Biochemist: What surface does this antibody Fv cover on its target, a toxin from Nitrosomonadaceae?
The target sequence is: MPAIYKRPLAQEDLIEIWEYIAADSIDRADAFIDIVDDKLRTLATQPGMGRTRDELMAELHSFPVGRYILFYELVTDGIALVRVLHSARDIPAQFAGE
The starting Fv is: VH: QVQLLESGAVLARPGTSVKISCKASGFRLRFAIMHWVKQRPGQGLEWIGGNFAGRDETMYDPKFQGRVTITADTSTSTVFMELSSLRSEDTAVYYCARELLFTIDYWGQGTLVTVSS VL: DIQMTQSPSSLSASVGDRVTITCKASQDIDKYLSWYQQKPEKAPKSLIYYANKLEDGVPSRFSGSGSGTDYTLTISSLQPEDFATYYCLQIYNFPLTFGGGTKVEIK

Structural biologist: Mainly a helical stretch from Y20 to K39, the strand and loop from F63 to R67, and a loop around A88. I mark antibody residues HC or LC for heavy or light chain, numbered sequentially along each; unmarked residues are the target's. Every structure and binding outcome here is computed, not measured.

Biochemist: With the starting Fv as template, does HC R55K + HC L100V + HC T103V + LC D30Y strengthen or weaken the predicted complex?

Structural biologist: Weakens it greatly. In the template, HC R55 hydrogen-bonds to the R89 backbone, HC L100 rests on I21, and LC D30 forms a salt bridge with K39. Tyrosine cannot keep that charge pairing, but the variant has no reliable placement, so the cause is uncertain.

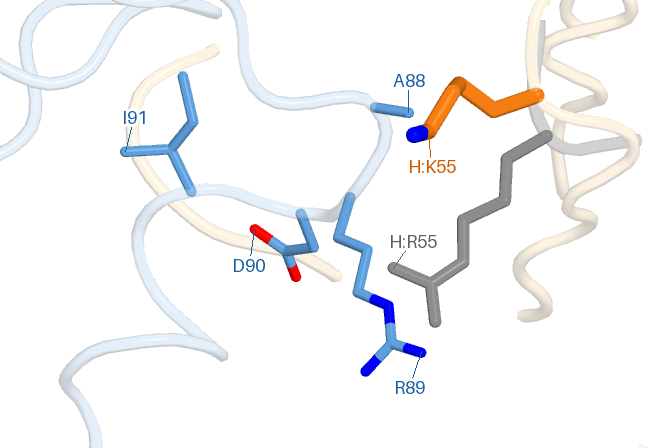
HC R55K near target A88, R89 and D90, with old side chains gray, new ones orange and target residues blue. Only one of the repeated predictions is pictured each time, with dashes for its possible hydrogen bonds; only those that persist from model to model count as bonds in the text.

Biochemist: Is HC R55F + LC Y49W + LC Y50H harmful or helpful?

Structural biologist: Very harmful, apparently, to predicted binding. LC Y49, a framework residue, lies against R28, and LC Y50 against I35. A bulkier ring at the former or a more polar one at the latter may fit poorly, and phenylalanine lacks arginine's hydrogen-bonding group. No trustworthy structure emerges to separate these possibilities.

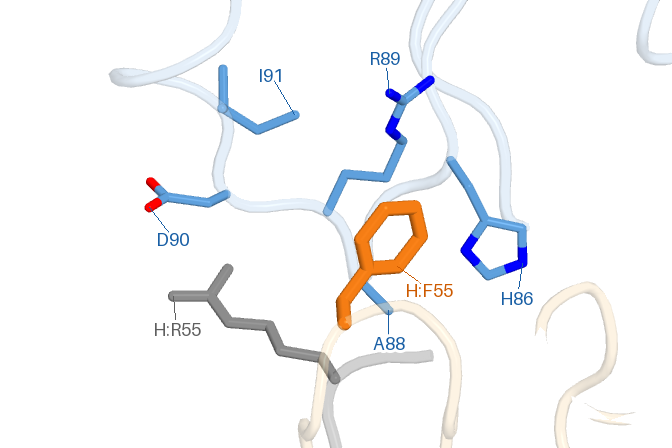
HC R55F beside target H86, A88, R89 and D90.

Biochemist: Does predicted binding get worse or better with HC F27N + HC I33V + HC L100A + LC Y50K?

Structural biologist: Much worse, most likely. HC F27 has no steady contact, but HC I33 touches R67 and H86, and HC L100 covers I21. Trimming both while putting a charge beside I35 could cost hydrophobic contact, although the new arrangement is unresolved.

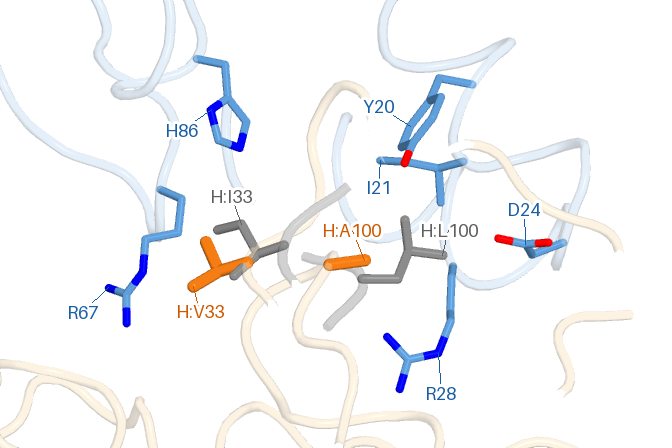
HC L100A + HC I33V with target I21, R28, R67 and H86.

Biochemist: Is it true that HC F31N + HC L101V + LC Y32E would leave binding unaffected?

Structural biologist: No, predicted binding rises, and this becomes the template. HC N31 stays against Y20 and adds a hydrogen bond involving backbone. HC V101 keeps I21 and F32 but gives up the leucine's contacts with R28 and Y68. LC E32 retains the hydrogen bond to the G66 backbone without the ring's packing, and HC F52 gains H86. Smaller side chains may settle more easily here, but no mutation earns individual credit.

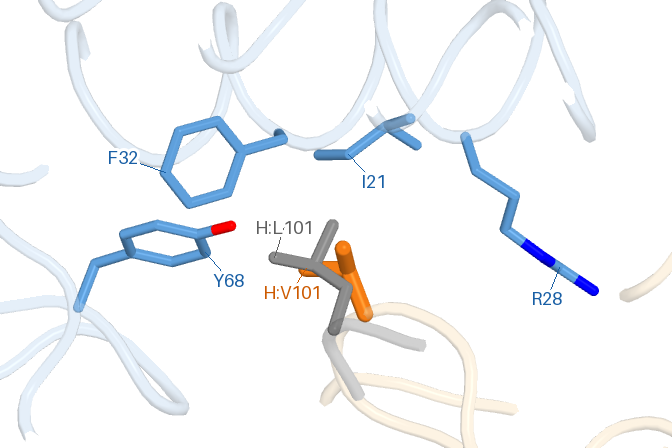
HC L101V among target I21, R28, F32 and Y68.

Biochemist: Does LC Y50I + LC L96Y strengthen or weaken the complex?

Structural biologist: Weakens it sharply in the prediction, leaving no dependable binding geometry. Isoleucine is hydrophobic, but may not replace tyrosine's flat face against I35. Alternatively, enlarging LC L96, which only grazes R67, could crowd that area.

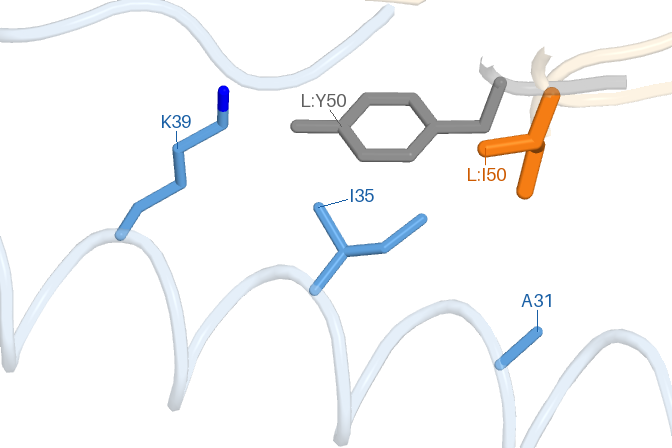
LC Y50I near target A31, I35 and K39.

Biochemist: Is HC N31L + HC E57W + HC T103D + LC D30K harmful or helpful?

Structural biologist: Predicted to be very harmful. HC N31 contacts Y20, while HC E57 and HC T103 merely brush A88 and R28. LC D30K turns the salt-bridge partner of K39 into a like charge. That is a plausible penalty, though the variant cannot be placed well enough to confirm it.

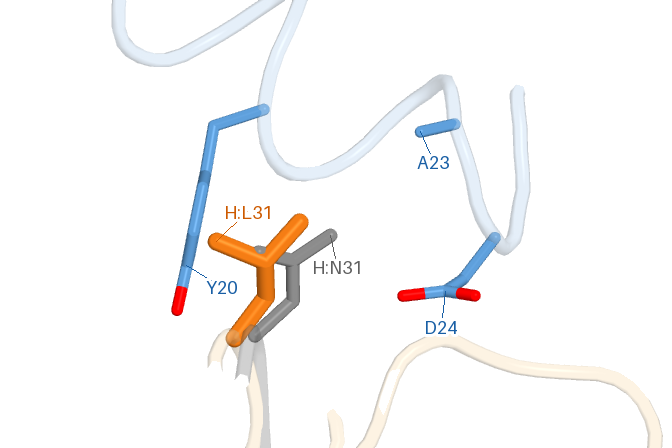
HC N31L, overlaid on the template's pose, near target Y20, A23 and D24.

Biochemist: Does binding get worse or better with HC T103G + LC Y50L?

Structural biologist: Far worse, the prediction suggests. HC 103 remains marginal to R28, but LC L50 hardly reaches I35, where tyrosine sat firmly. The Fv shifts, and HC N31 trades its hydrogen bond with Y20 for one with H86. Losing the ring, or loosening the loop with glycine, may unseat it.

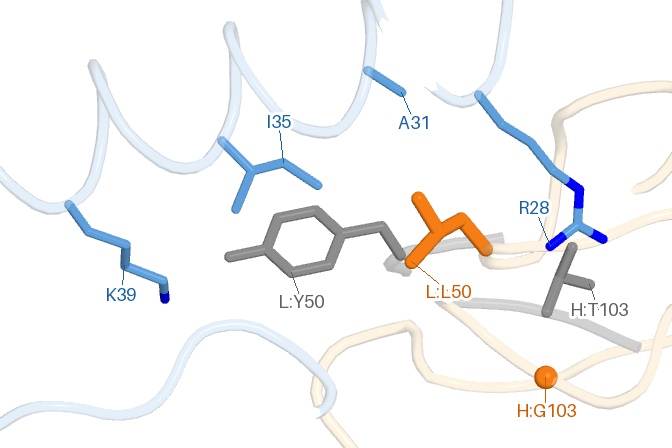
LC Y50L + HC T103G with target R28, A31, I35 and K39.

Biochemist: Would LC K53Y + LC N93S leave binding unaffected?

Structural biologist: No, it is expected to rise, and both mutations enter the template. LC K53 touches I35, whereas the tyrosine spans A31 and I35, a nonpolar helix face that should suit a ring. LC 93 has no steady contact before or after, so the tyrosine is the likelier contributor, although it is not isolated.

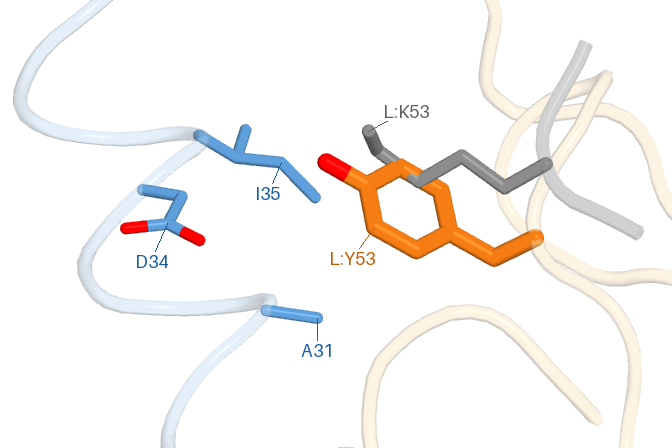
LC K53Y beside target A31, D34 and I35.

Biochemist: Does HC F52M + HC D56N + LC K31Y strengthen or weaken the complex?

Structural biologist: Does neither, as modelled, so the template stands. Methionine keeps the phenylalanine's contact with A88 but loses H86. HC 56 stays out of steady contact, and LC Y31 just skims K39. These peripheral positions seem tolerant, unless the effects cancel.

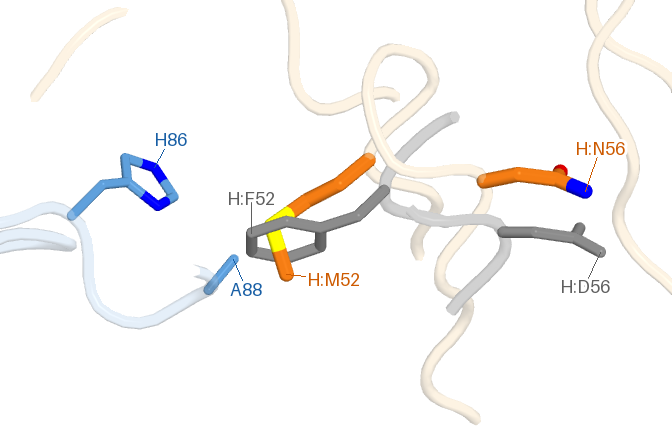
HC F52M + HC D56N near target H86 and A88.

Biochemist: Is HC R55S + HC F102Y harmful or helpful?

Structural biologist: Strongly harmful, by the prediction. Serine loses the hydrogen bond HC R55 now makes to the A88 backbone, and most of its packing. HC Y102 keeps I35, V65 and G66 but loses F32. It also hydrogen-bonds to the G66 backbone, while LC E32 stops doing so. The hydroxyl may therefore just displace an existing partner while disturbing a hydrophobic fit.

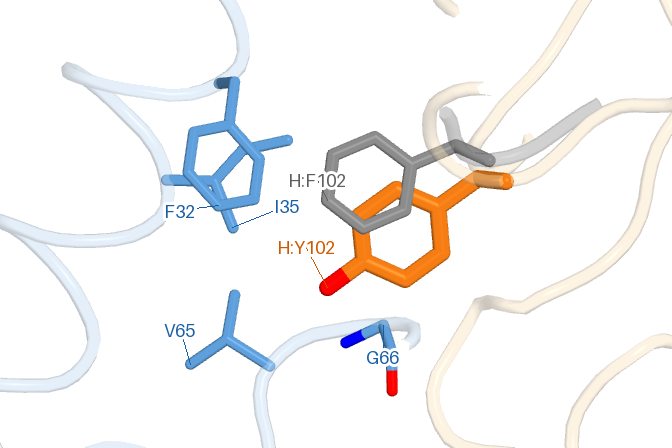
HC F102Y among target F32, I35, V65 and G66.

Biochemist: Does binding get worse or better with HC N31F + HC A53P + HC R55I + HC L100F?

Structural biologist: Most likely neither: the prediction is level, and the template stays. HC F100 covers Y20, I21 and D24 and makes a backbone hydrogen bond with R28, where leucine now touches D24 and R28. However, HC I55 holds A88 without arginine's hydrogen bond, and HC V101 exchanges F32 for R28. HC 53 makes no steady contact. HC F31 keeps both interactions with Y20, so that hydrogen bond does not require asparagine. Gains and losses may balance.

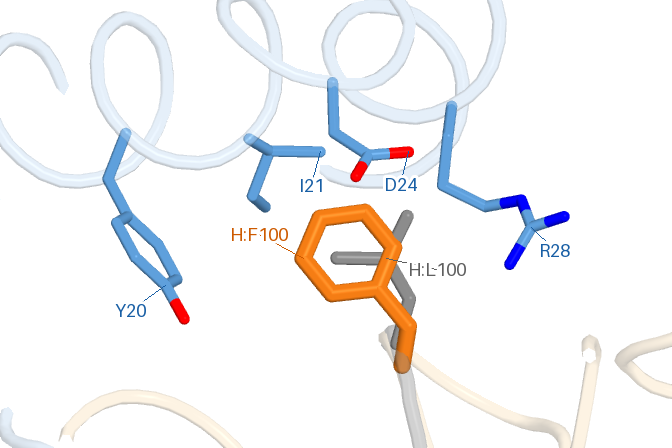
HC L100F with target Y20, I21, D24 and R28.

Biochemist: Is it true that LC D30E + LC Y49T + LC Y50A would leave binding unaffected?

Structural biologist: No, predicted binding drops steeply, with no convincing complex. Glutamate preserves the charge facing K39, but the rings against R28 and I35 both disappear. I suspect that lost surface matters more than the longer acid.

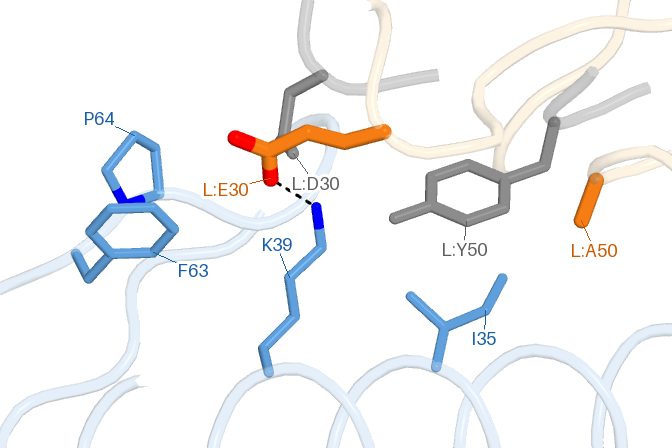
LC D30E + LC Y50A near target I35, K39, F63 and P64.

Biochemist: Does HC E99L + HC V101G strengthen or weaken the complex?

Structural biologist: Weakens it severely in the prediction. Leucine cannot reproduce the salt bridge from HC E99 to R67, and glycine leaves no side chain for I21 and F32. Either loss could undermine this central loop, CDR-H3; the variant's position is too uncertain to tell.

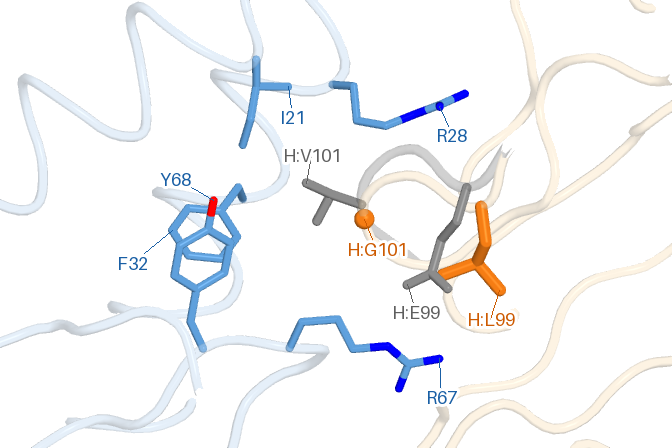
HC V101G + HC E99L, overlaid on the template's pose, with target I21, R28, F32 and R67.

Biochemist: Is HC F52M + HC F102L harmful or helpful?

Structural biologist: Harmful, apparently, to modelled binding. HC M52 touches R67 and H86 instead of H86 and A88. HC L102 retains I35, V65 and G66 but misses F32, and LC D30 gains contacts with K39 and F63. Since HC F52M also appears in a neutral design, losing the ring at HC 102 is the stronger suspect.

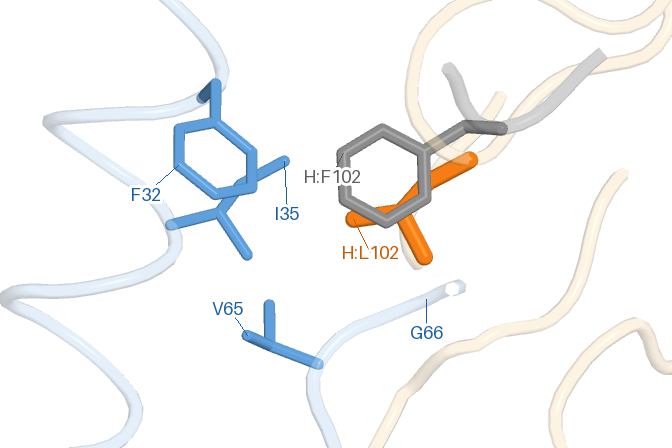
HC F102L among target F32, I35, V65 and G66.

Biochemist: Does binding get worse or better with LC Y50N + LC Y53R?

Structural biologist: Worse, the prediction indicates. Both residues still touch I35, LC R53 keeps A31, and LC Y49 gains a hydrogen bond to R28. The contacts alone do not explain the decline, but polar side chains may cover this nonpolar patch less well than rings.

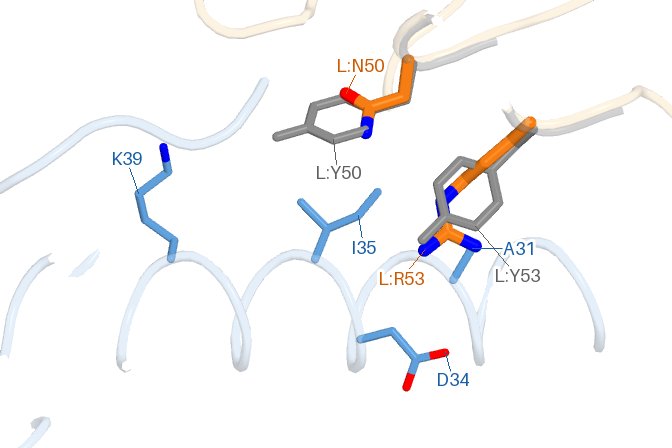
LC Y53R + LC Y50N beside target A31, D34, I35 and K39.

Biochemist: Would HC R28P + HC R55I + HC L100F + HC T103V leave binding unaffected?

Structural biologist: No, predicted binding rises, and all these mutations are kept. HC F100 again extends over Y20, I21 and D24, with the backbone hydrogen bond to R28, and HC I55 rests on A88 without hydrogen bonding. This time HC V101 gains R28 while retaining F32. HC P28 has no steady contact and HC V103 only brushes R28, like their predecessors. Because HC R55I + HC L100F also occurs in a neutral design, the accompanying residues seem to matter, perhaps through loop shape.

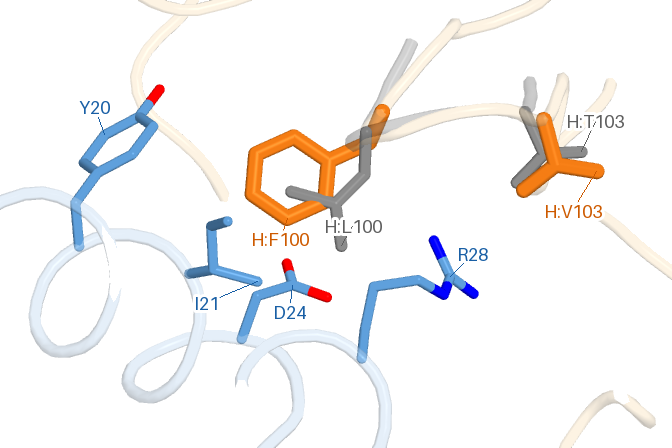
HC L100F + HC T103V with target Y20, I21, D24 and R28.

Biochemist: Which design is best overall?

Structural biologist: That last one, predicted to bind far better than the start, with a confidently modelled interface. It carries HC R28P + HC F31N + HC R55I + HC L100F + HC L101V + HC T103V + LC Y32E + LC K53Y + LC N93S.
Its sequence is: VH: QVQLLESGAVLARPGTSVKISCKASGFPLRNAIMHWVKQRPGQGLEWIGGNFAGIDETMYDPKFQGRVTITADTSTSTVFMELSSLRSEDTAVYYCAREFVFVIDYWGQGTLVTVSS VL: DIQMTQSPSSLSASVGDRVTITCKASQDIDKELSWYQQKPEKAPKSLIYYANYLEDGVPSRFSGSGSGTDYTLTISSLQPEDFATYYCLQIYSFPLTFGGGTKVEIK

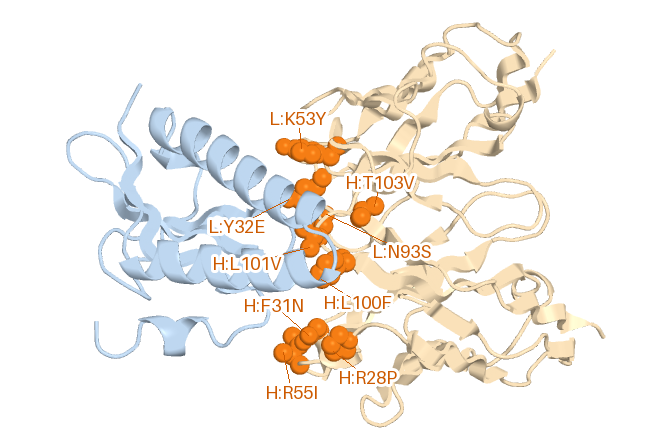
The final complex, with the target pale blue, the Fv pale orange and side chains that differ from the start as orange spheres.

Biochemist: What does this target want from a binder?

Structural biologist: The predictions favor a hydrophobic CDR-H3 tip: phenylalanine at HC 100 over Y20 and I21, valine at HC 101 against I21 and F32, and phenylalanine at HC 102 against F32, I35 and V65. Beside it they favor tyrosines at LC 49, 50 and 53, covering R28, A31 and I35. Acids meet the surrounding positive charges, with HC E99 at R67, LC D30 at K39, and HC D105 and LC E55 at R28, while HC R98 pairs with D24. The edge near A88 accepts arginine or isoleucine at HC 55.

The predictions argue against replacing LC Y50 or HC F102, stripping HC 101 to glycine, or removing the acids facing R67 and K39. Every design doing so fares worse, but each carries other mutations too, so these remain inferences from combinations.